Engineer: The target is a Pseudomonadota protein containing an antitoxin Xre/MbcA/ParS-like toxin-binding domain.

Its sequence, possibly just one domain, is: MQKMNLEDRIALTRAVVGLLDSWGVGAAGQIALLALPAGTRPGAVRQFRQNTAFPESEQVMERIEHLIGIADALRTSYPRNAHMGNIWMNRTNHRFDDRTPLAAMLEDGLGGIIAVRTHLDCAYDWYISGSDGASR

The starting design, a 74-residue minibinder, is: SEKILKKMRKLFIKMLKKREEFYDKIEKIMAENEEDEAGKKELDKLYEEFFDFEEEYWDEMDALQKELAEELAQ

In silico complex, binder last:
């Protein structure tokens, strides 16, 4: 685990909770997506939103890395309107078995999170490659 | 497989044009209609139409990518 001071850990924690809030994820869903320890109560999310760092674990940090990667990919895919990324996360989608991408992540755990990230990353890569070809 | 790649390029260009058209429409409504109920309803409809189109775009692109991969494996 890379060492972060407490202030940076709190800032990261608040940013991640804010991100999940923006996707409409409730406290129980946030606990599940982040793989927070068994027994973590929904009230802990309020504390994380304010001034408490997540517990340090490789599992939580892995979840955070993928969730931030998804956020970055959404911002790149919908650069002129951040609300569109939030809408996309909450629309049913054929690629996720007619579930919302959020539902796929909540139901399939890490595998669902990686599937959502992989889809968004592939779409972005095609957009970059295709724009070179399209300029002909 | 040049025909498949050409189809993919045409589809991508169509998506780029649709994306710009959508952004122009929604940004205009947001600039003109601050709290208008009709404006909010129109925005919701535009979002729905765009994401319906985008999902069809990815379905078509995936089918073409699969067809290309199968052709190249032979």
């Amino acid at each position: 685990m890379q060492k972060m001071n407490l202030e940076d850990r709190i800032a990261l924690t608040r940013a991640v909770v804010g991100l999940l809030d923006s996707w409409g994820v409730g406290a129980a869903g946030q606990i599940a997506l982040l793989a927070l320890p068994a027994g973590t109560r929904p009230g802990a999310v309020r504390q994380f939103r304010q001034n408490t760092a997540f517990p340090e674990s490789e599992q939580v940090m892995e979840r955070i890395e993928h969730l931030i990667g998804i956020a970055d990919a959404l911002r790149t895919s919908y650069p002129r309107n951040a609300h569109m990324g939030n809408i996309w996360m909450n629309r049913t989608n054929h690629r996720f078995d007619d579930r919302t991408p959020l539902a796929a992540m909540l139901e399939d755990g890490l595998g669902g999170i990686i599937a959502v990230r992989t889809h968004l990353d592939c779409a972005y890569d095609w957009y970059i490659s295709g724009s070179d070809g399209a300029s002909r | 497989s040049e025909k498949i790649l050409k189809k993919m390029r045409k589809l991508f260009i169509k998506m780029l044009k649709k994306r710009e058209e959508f952004y122009d429409k929604i940004e205009k409504i947001m600039a003109e209609n601050e709290e208008d109920e009709a404006g909010k309803k129109e925005l919701d409809k535009l979002y729905e139409e765009f994401f319906d189109f985008e999902e069809e775009y990815w379905d078509e692109m995936d089918a073409l990518q699969k067809e290309l991969a199968e052709e190249l494996a032979q």

What is the site like?

Analyst: It spans helices and loops, mixing nonpolar and aromatic target residues such as Tyr78, Met84, Ile87, Trp126 and Tyr127 with positively charged Arg80, Arg91 and Arg95. Two binder helices lie against it. Every structure and binding effect here is computed, not measured.

Engineer: Take the binder mutation Glu70Ala. Glu70, in the second helix, has no steady target contact.

Analyst: The design ranks level with the start, which remains the running best. Alanine makes no lasting contact either, so the position probably matters little.

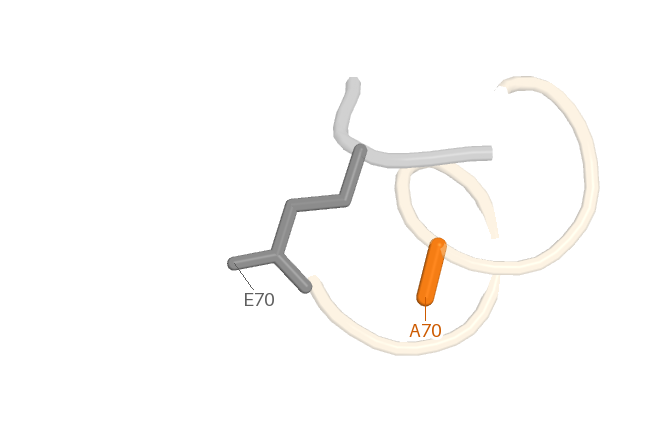
Glu70Ala, with no target residue near enough to draw; close-ups show old side chains gray, new ones orange and target residues blue. In every panel, a dashed line is a polar contact in that particular model; some don't hold up in repeat predictions, and the text doesn't count them.

Engineer: What about Arg19Phe? This first-helix arginine hydrogen-bonds to the backbone of the target's Ser77.

Analyst: Predicted binding is essentially unchanged, so Arg19 stays. Phenylalanine rests against the target's Tyr78 and Tyr127, and that aromatic packing may offset the missing hydrogen bond.

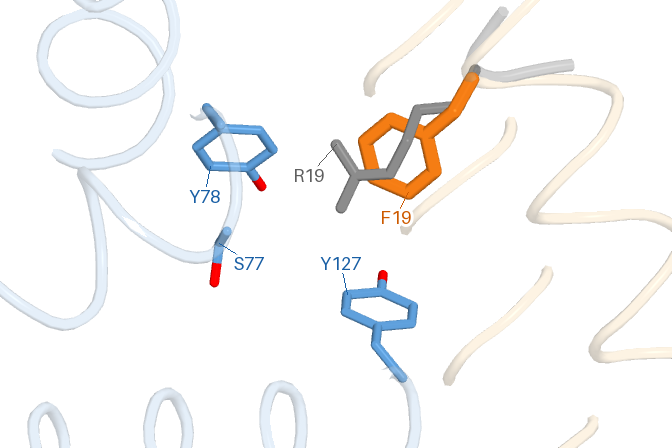
Arg19Phe with target Ser77, Tyr78 and Tyr127.

Engineer: And Phe22Met, replacing a first-helix ring that touches the target's Met84?

Analyst: It ranks about the same and is set aside. Methionine finds no steady partner, suggesting that the ring's contact is dispensable.

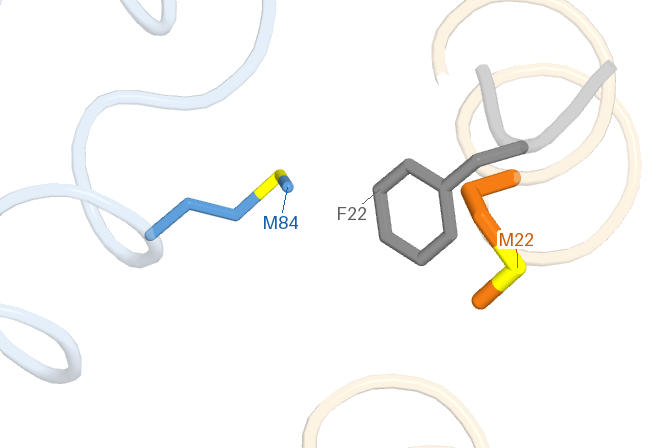
Phe22Met with target Met84.

Engineer: Trp58, in the second helix, lies against the target's Ala123 and Trp126. How does Trp58Leu fare?

Analyst: It is predicted to boost binding and becomes the running best. Leucine keeps those partners and adds a backbone hydrogen bond to the target's Arg95, while binder Gln65 now reaches Trp126. A smaller side chain may let the helix settle more comfortably.

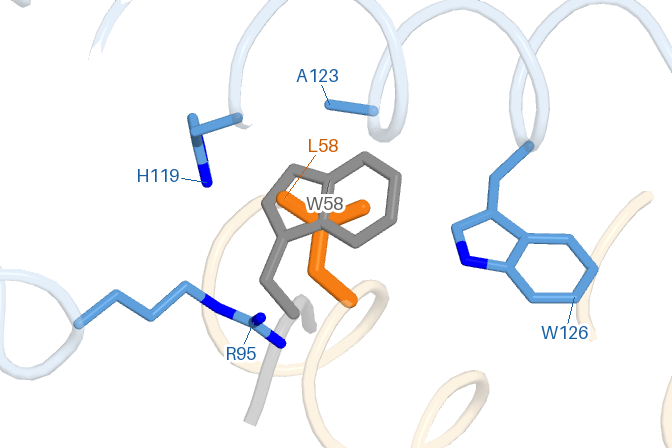
Trp58Leu with target Arg95, His119, Ala123 and Trp126.

Engineer: What does Tyr23Trp do? This first-helix tyrosine sits against the target's Arg80 and Met84.

Analyst: The design ranks far lower, so Tyr23 stays. Tryptophan touches the same residues plus the target's Tyr78 and Asn81, but binder Asp24 loses its salt bridge to Arg80. Extra contact need not mean better fit, and the larger ring may crowd this loop.

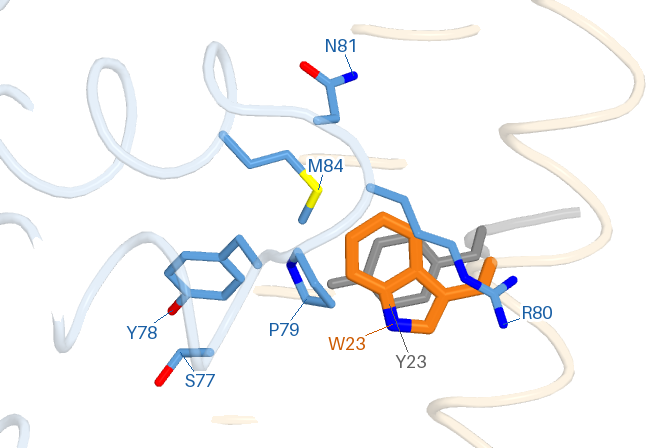
Tyr23Trp with target Ser77, Tyr78, Pro79, Arg80, Asn81 and Met84.

Engineer: How about Gln65Met, where the second-helix glutamine leans on the target's Trp126?

Analyst: There is no clear predicted gain or loss, and glutamine is retained. Methionine leans on Trp126 too, so either flexible side chain seems to serve.

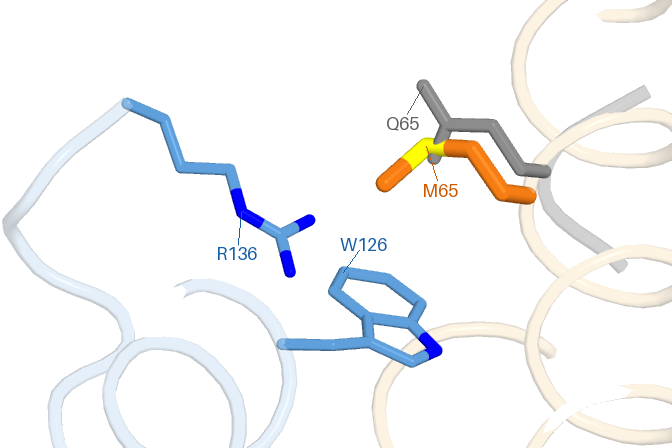
Gln65Met with target Trp126 and Arg136.

Engineer: Tyr47, in the second helix, hydrogen-bonds to the target's Asn81 and contacts His83, Met84 and Ile87. What happens with Tyr47Arg?

Analyst: That is a large predicted loss, and it is discarded. The binder can no longer be placed reliably, so new contacts are unknown. A flexible, charged chain probably substitutes poorly for a ring covering this largely nonpolar patch.

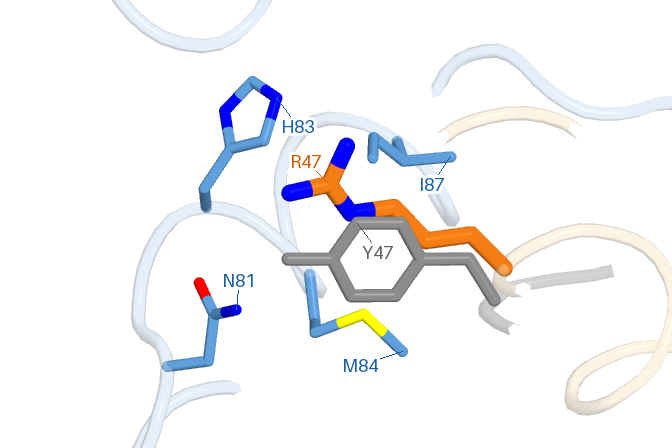
Tyr47Arg with target Asn81, His83, Met84 and Ile87.

Engineer: And Tyr57Leu? This second-helix tyrosine touches the target's Trp126 and hydrogen-bonds to its backbone.

Analyst: The ranking hardly moves, leaving the running best in place. Leucine has no steady target contact, but binder Phe12 now meets Trp126, perhaps compensating.

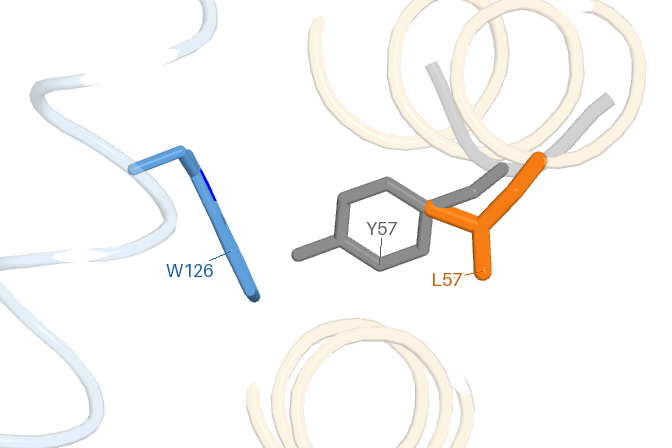
Tyr57Leu with target Trp126.

Engineer: What about Leu58Glu? Leucine contacts the target's Ala123 and Trp126, and its backbone bonds to Arg95.

Analyst: It is predicted to bind about as tightly, so leucine stays. Glutamate keeps the backbone bond and trades the packing for a salt bridge with Arg95. Since two such different residues serve, shedding tryptophan's bulk may be what counts here.

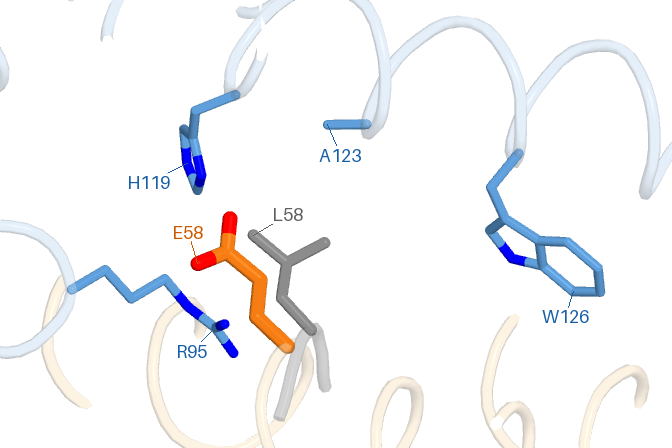
Leu58Glu with target Arg95, His119, Ala123 and Trp126.

Engineer: Glu27, in the first helix, forms a salt bridge with the target's Arg80. How does Glu27Gln compare?

Analyst: It is predicted to bind more weakly and is dropped. Glutamine holds no steady contact, and binder Asp24 also loses its bridge to Arg80. The two side chains are similar in size, which points to the negative charge.

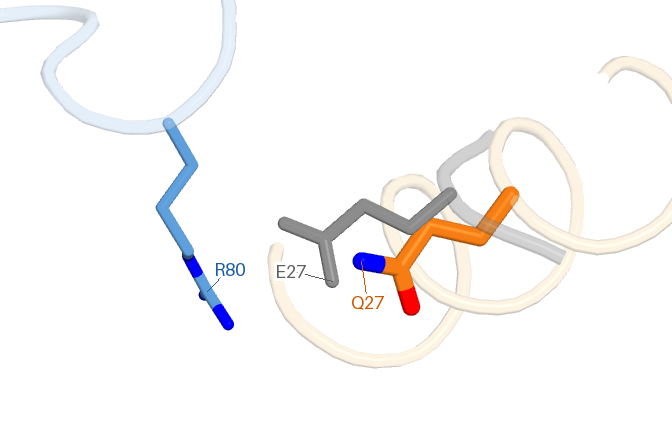
Glu27Gln with target Arg80.

Engineer: Consider Phe51Leu. This second-helix ring nestles among the target's Tyr78, Met84, Ile87, Trp88 and Arg91.

Analyst: The mutation is predicted to diminish binding sharply, so Phe51 stays. No dependable arrangement of the complex emerges. Leucine is also hydrophobic, but is probably too small and too different in shape to fill this pocket.

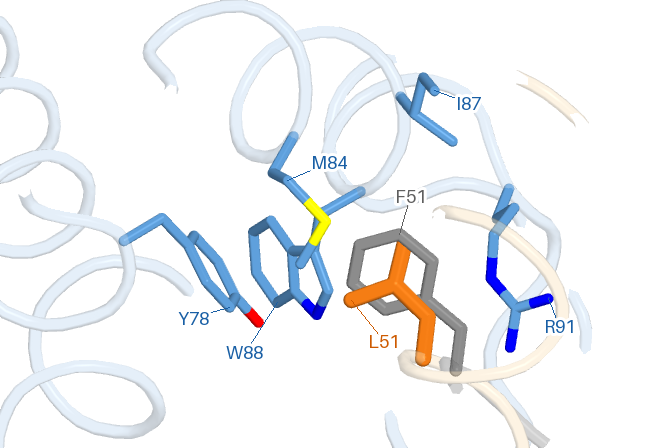
Phe51Leu with target Tyr78, Met84, Ile87, Trp88 and Arg91.

Engineer: What of Tyr23Arg, replacing the ring against the target's Arg80 and Met84?

Analyst: It ranks far below the running best and is rejected, with the binder's placement too uncertain to read contacts. Positive charge beside Arg80 may be repelled. Together with the tryptophan result, this suggests the spot is selective about both size and chemistry.

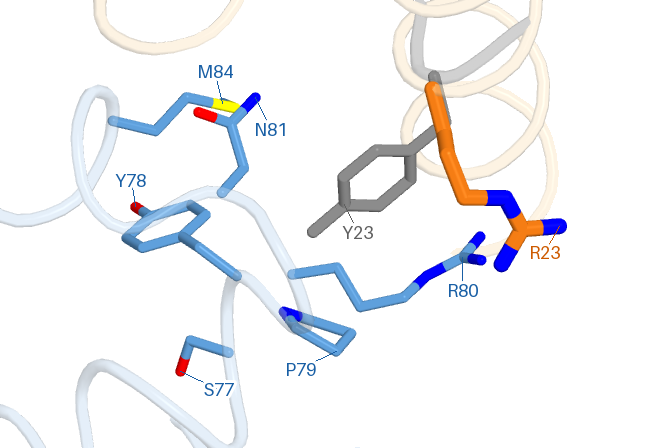
Tyr23Arg with target Ser77, Tyr78, Pro79, Arg80, Asn81 and Met84.

Engineer: Ile26, in the first helix, only grazes the target's Asn81. What does Ile26Met do?

Analyst: It brings a predicted gain and joins Trp58Leu in the running best. Methionine reaches the target's Met84, plausibly because its unbranched chain extends farther. Binder Met15 and Glu54 also pick up contacts with the target's Tyr127, which may contribute.

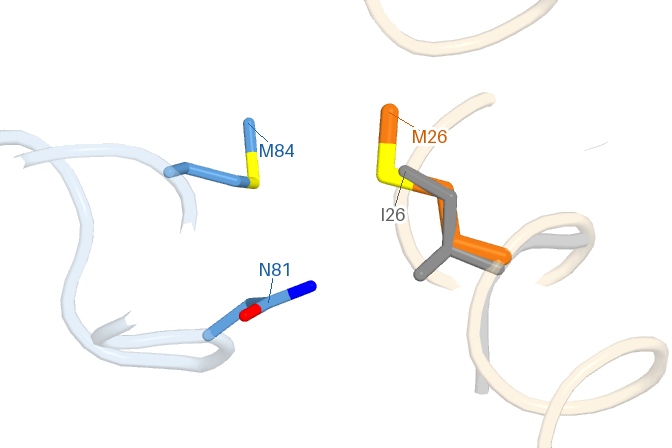
Ile26Met with target Asn81 and Met84.

Engineer: And Asp24Ala, removing a first-helix salt bridge to the target's Arg80?

Analyst: The design ranks much the same, and Asp24 is kept. Alanine makes no steady contact, so this bridge appears more expendable than that of Glu27.

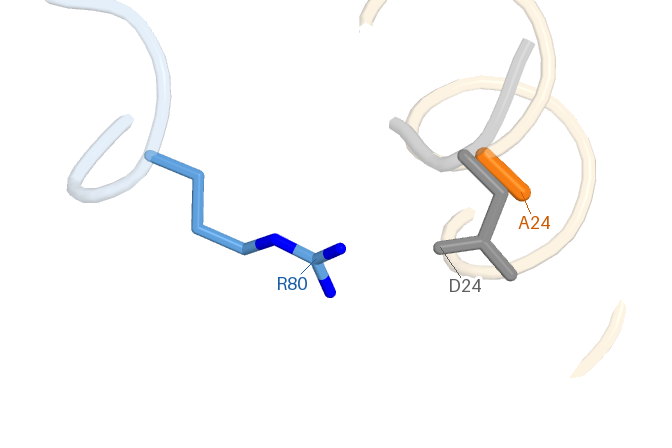
Asp24Ala with target Arg80.

Engineer: How about Ile13Arg? This first-helix isoleucine has no lasting contact with the target.

Analyst: It ranks higher and is carried into the running best. Arginine has no steady target partner either, and binder Tyr57 and Leu58 lose some contacts, so the interface does not explain the result.

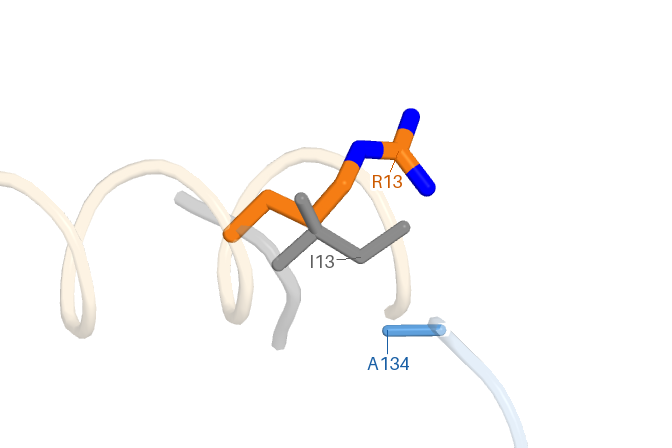
Ile13Arg with target Ala134.

Engineer: What happens with Tyr47Gln, in place of the ring that bonds to the target's Asn81 and covers His83, Met84 and Ile87?

Analyst: It is predicted to bind far more weakly, so tyrosine stays. Glutamine retains only the Met84 contact. As both neutral glutamine and charged arginine fall short, losing the tyrosine itself is the likely cause.

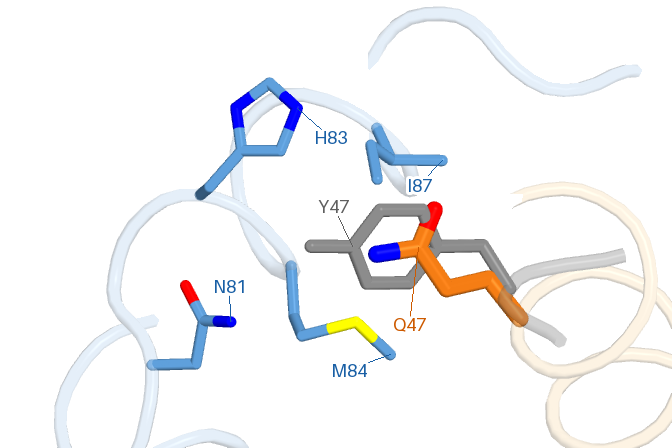
Tyr47Gln with target Asn81, His83, Met84 and Ile87.

Engineer: And Glu54Asp? This second-helix glutamate hydrogen-bonds to the target's Tyr78 and Tyr127 and rests against Tyr78.

Analyst: It is predicted to bind more tightly and becomes the running best. Aspartate preserves the hydrogen bonds but rests against Tyr127 instead, while binder Arg19 now touches Tyr78. The shorter chain may hold the same bonds with less flexibility to give up.

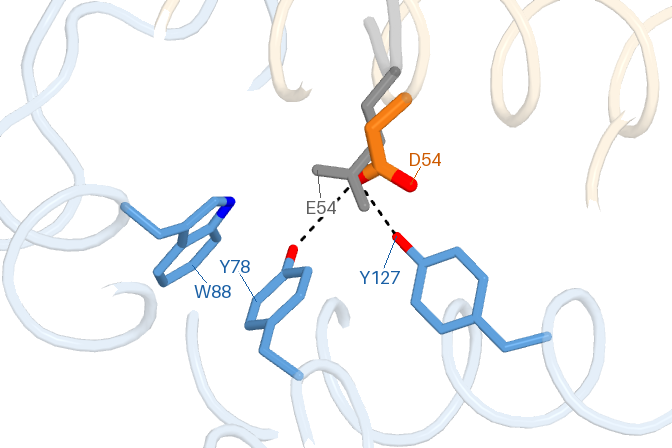
Glu54Asp with target Tyr78, Trp88 and Tyr127.

Engineer: Which design is best overall?

Analyst: The one combining Trp58Leu, Ile26Met, Ile13Arg and Glu54Asp. It ranks far higher than the start, and its interface is confidently predicted.

Its sequence is: SEKILKKMRKLFRKMLKKREEFYDKMEKIMAENEEDEAGKKELDKLYEEFFDFDEEYLDEMDALQKELAEELAQ

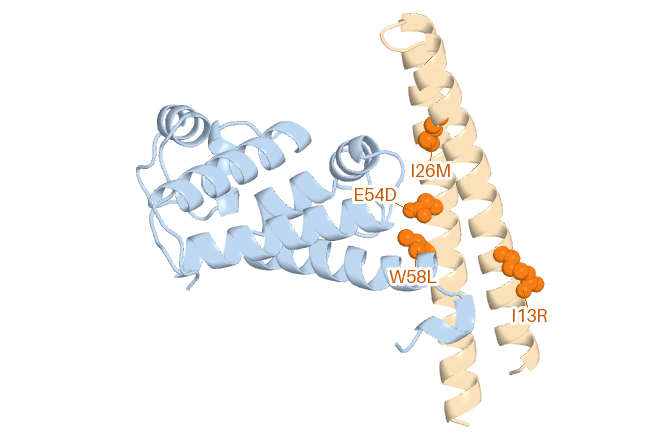
The final complex, with the target pale blue, the binder pale orange and side chains that differ from the start as orange spheres.

Engineer: So what does this target want from a binder?

Analyst: The predictions favor an aromatic cluster around the target's Met84: binder Phe51 filling the pocket, Tyr47 covering the neighboring patch and bonding to Asn81, and Tyr23 against Arg80. They also favor a far-reaching nonpolar methionine at binder position 26, a negative charge at 27 facing Arg80, a short acid at 54 between the target's Tyr78 and Tyr127, and something smaller than tryptophan at 58. Arginine at 13 is favored for unclear reasons, while positions 19, 22, 24, 57, 65 and 70 tolerate the mutations tried. The predictions argue against shrinking Phe51, swapping Tyr47 for a flexible polar chain, putting extra bulk or positive charge at 23, and neutralizing Glu27.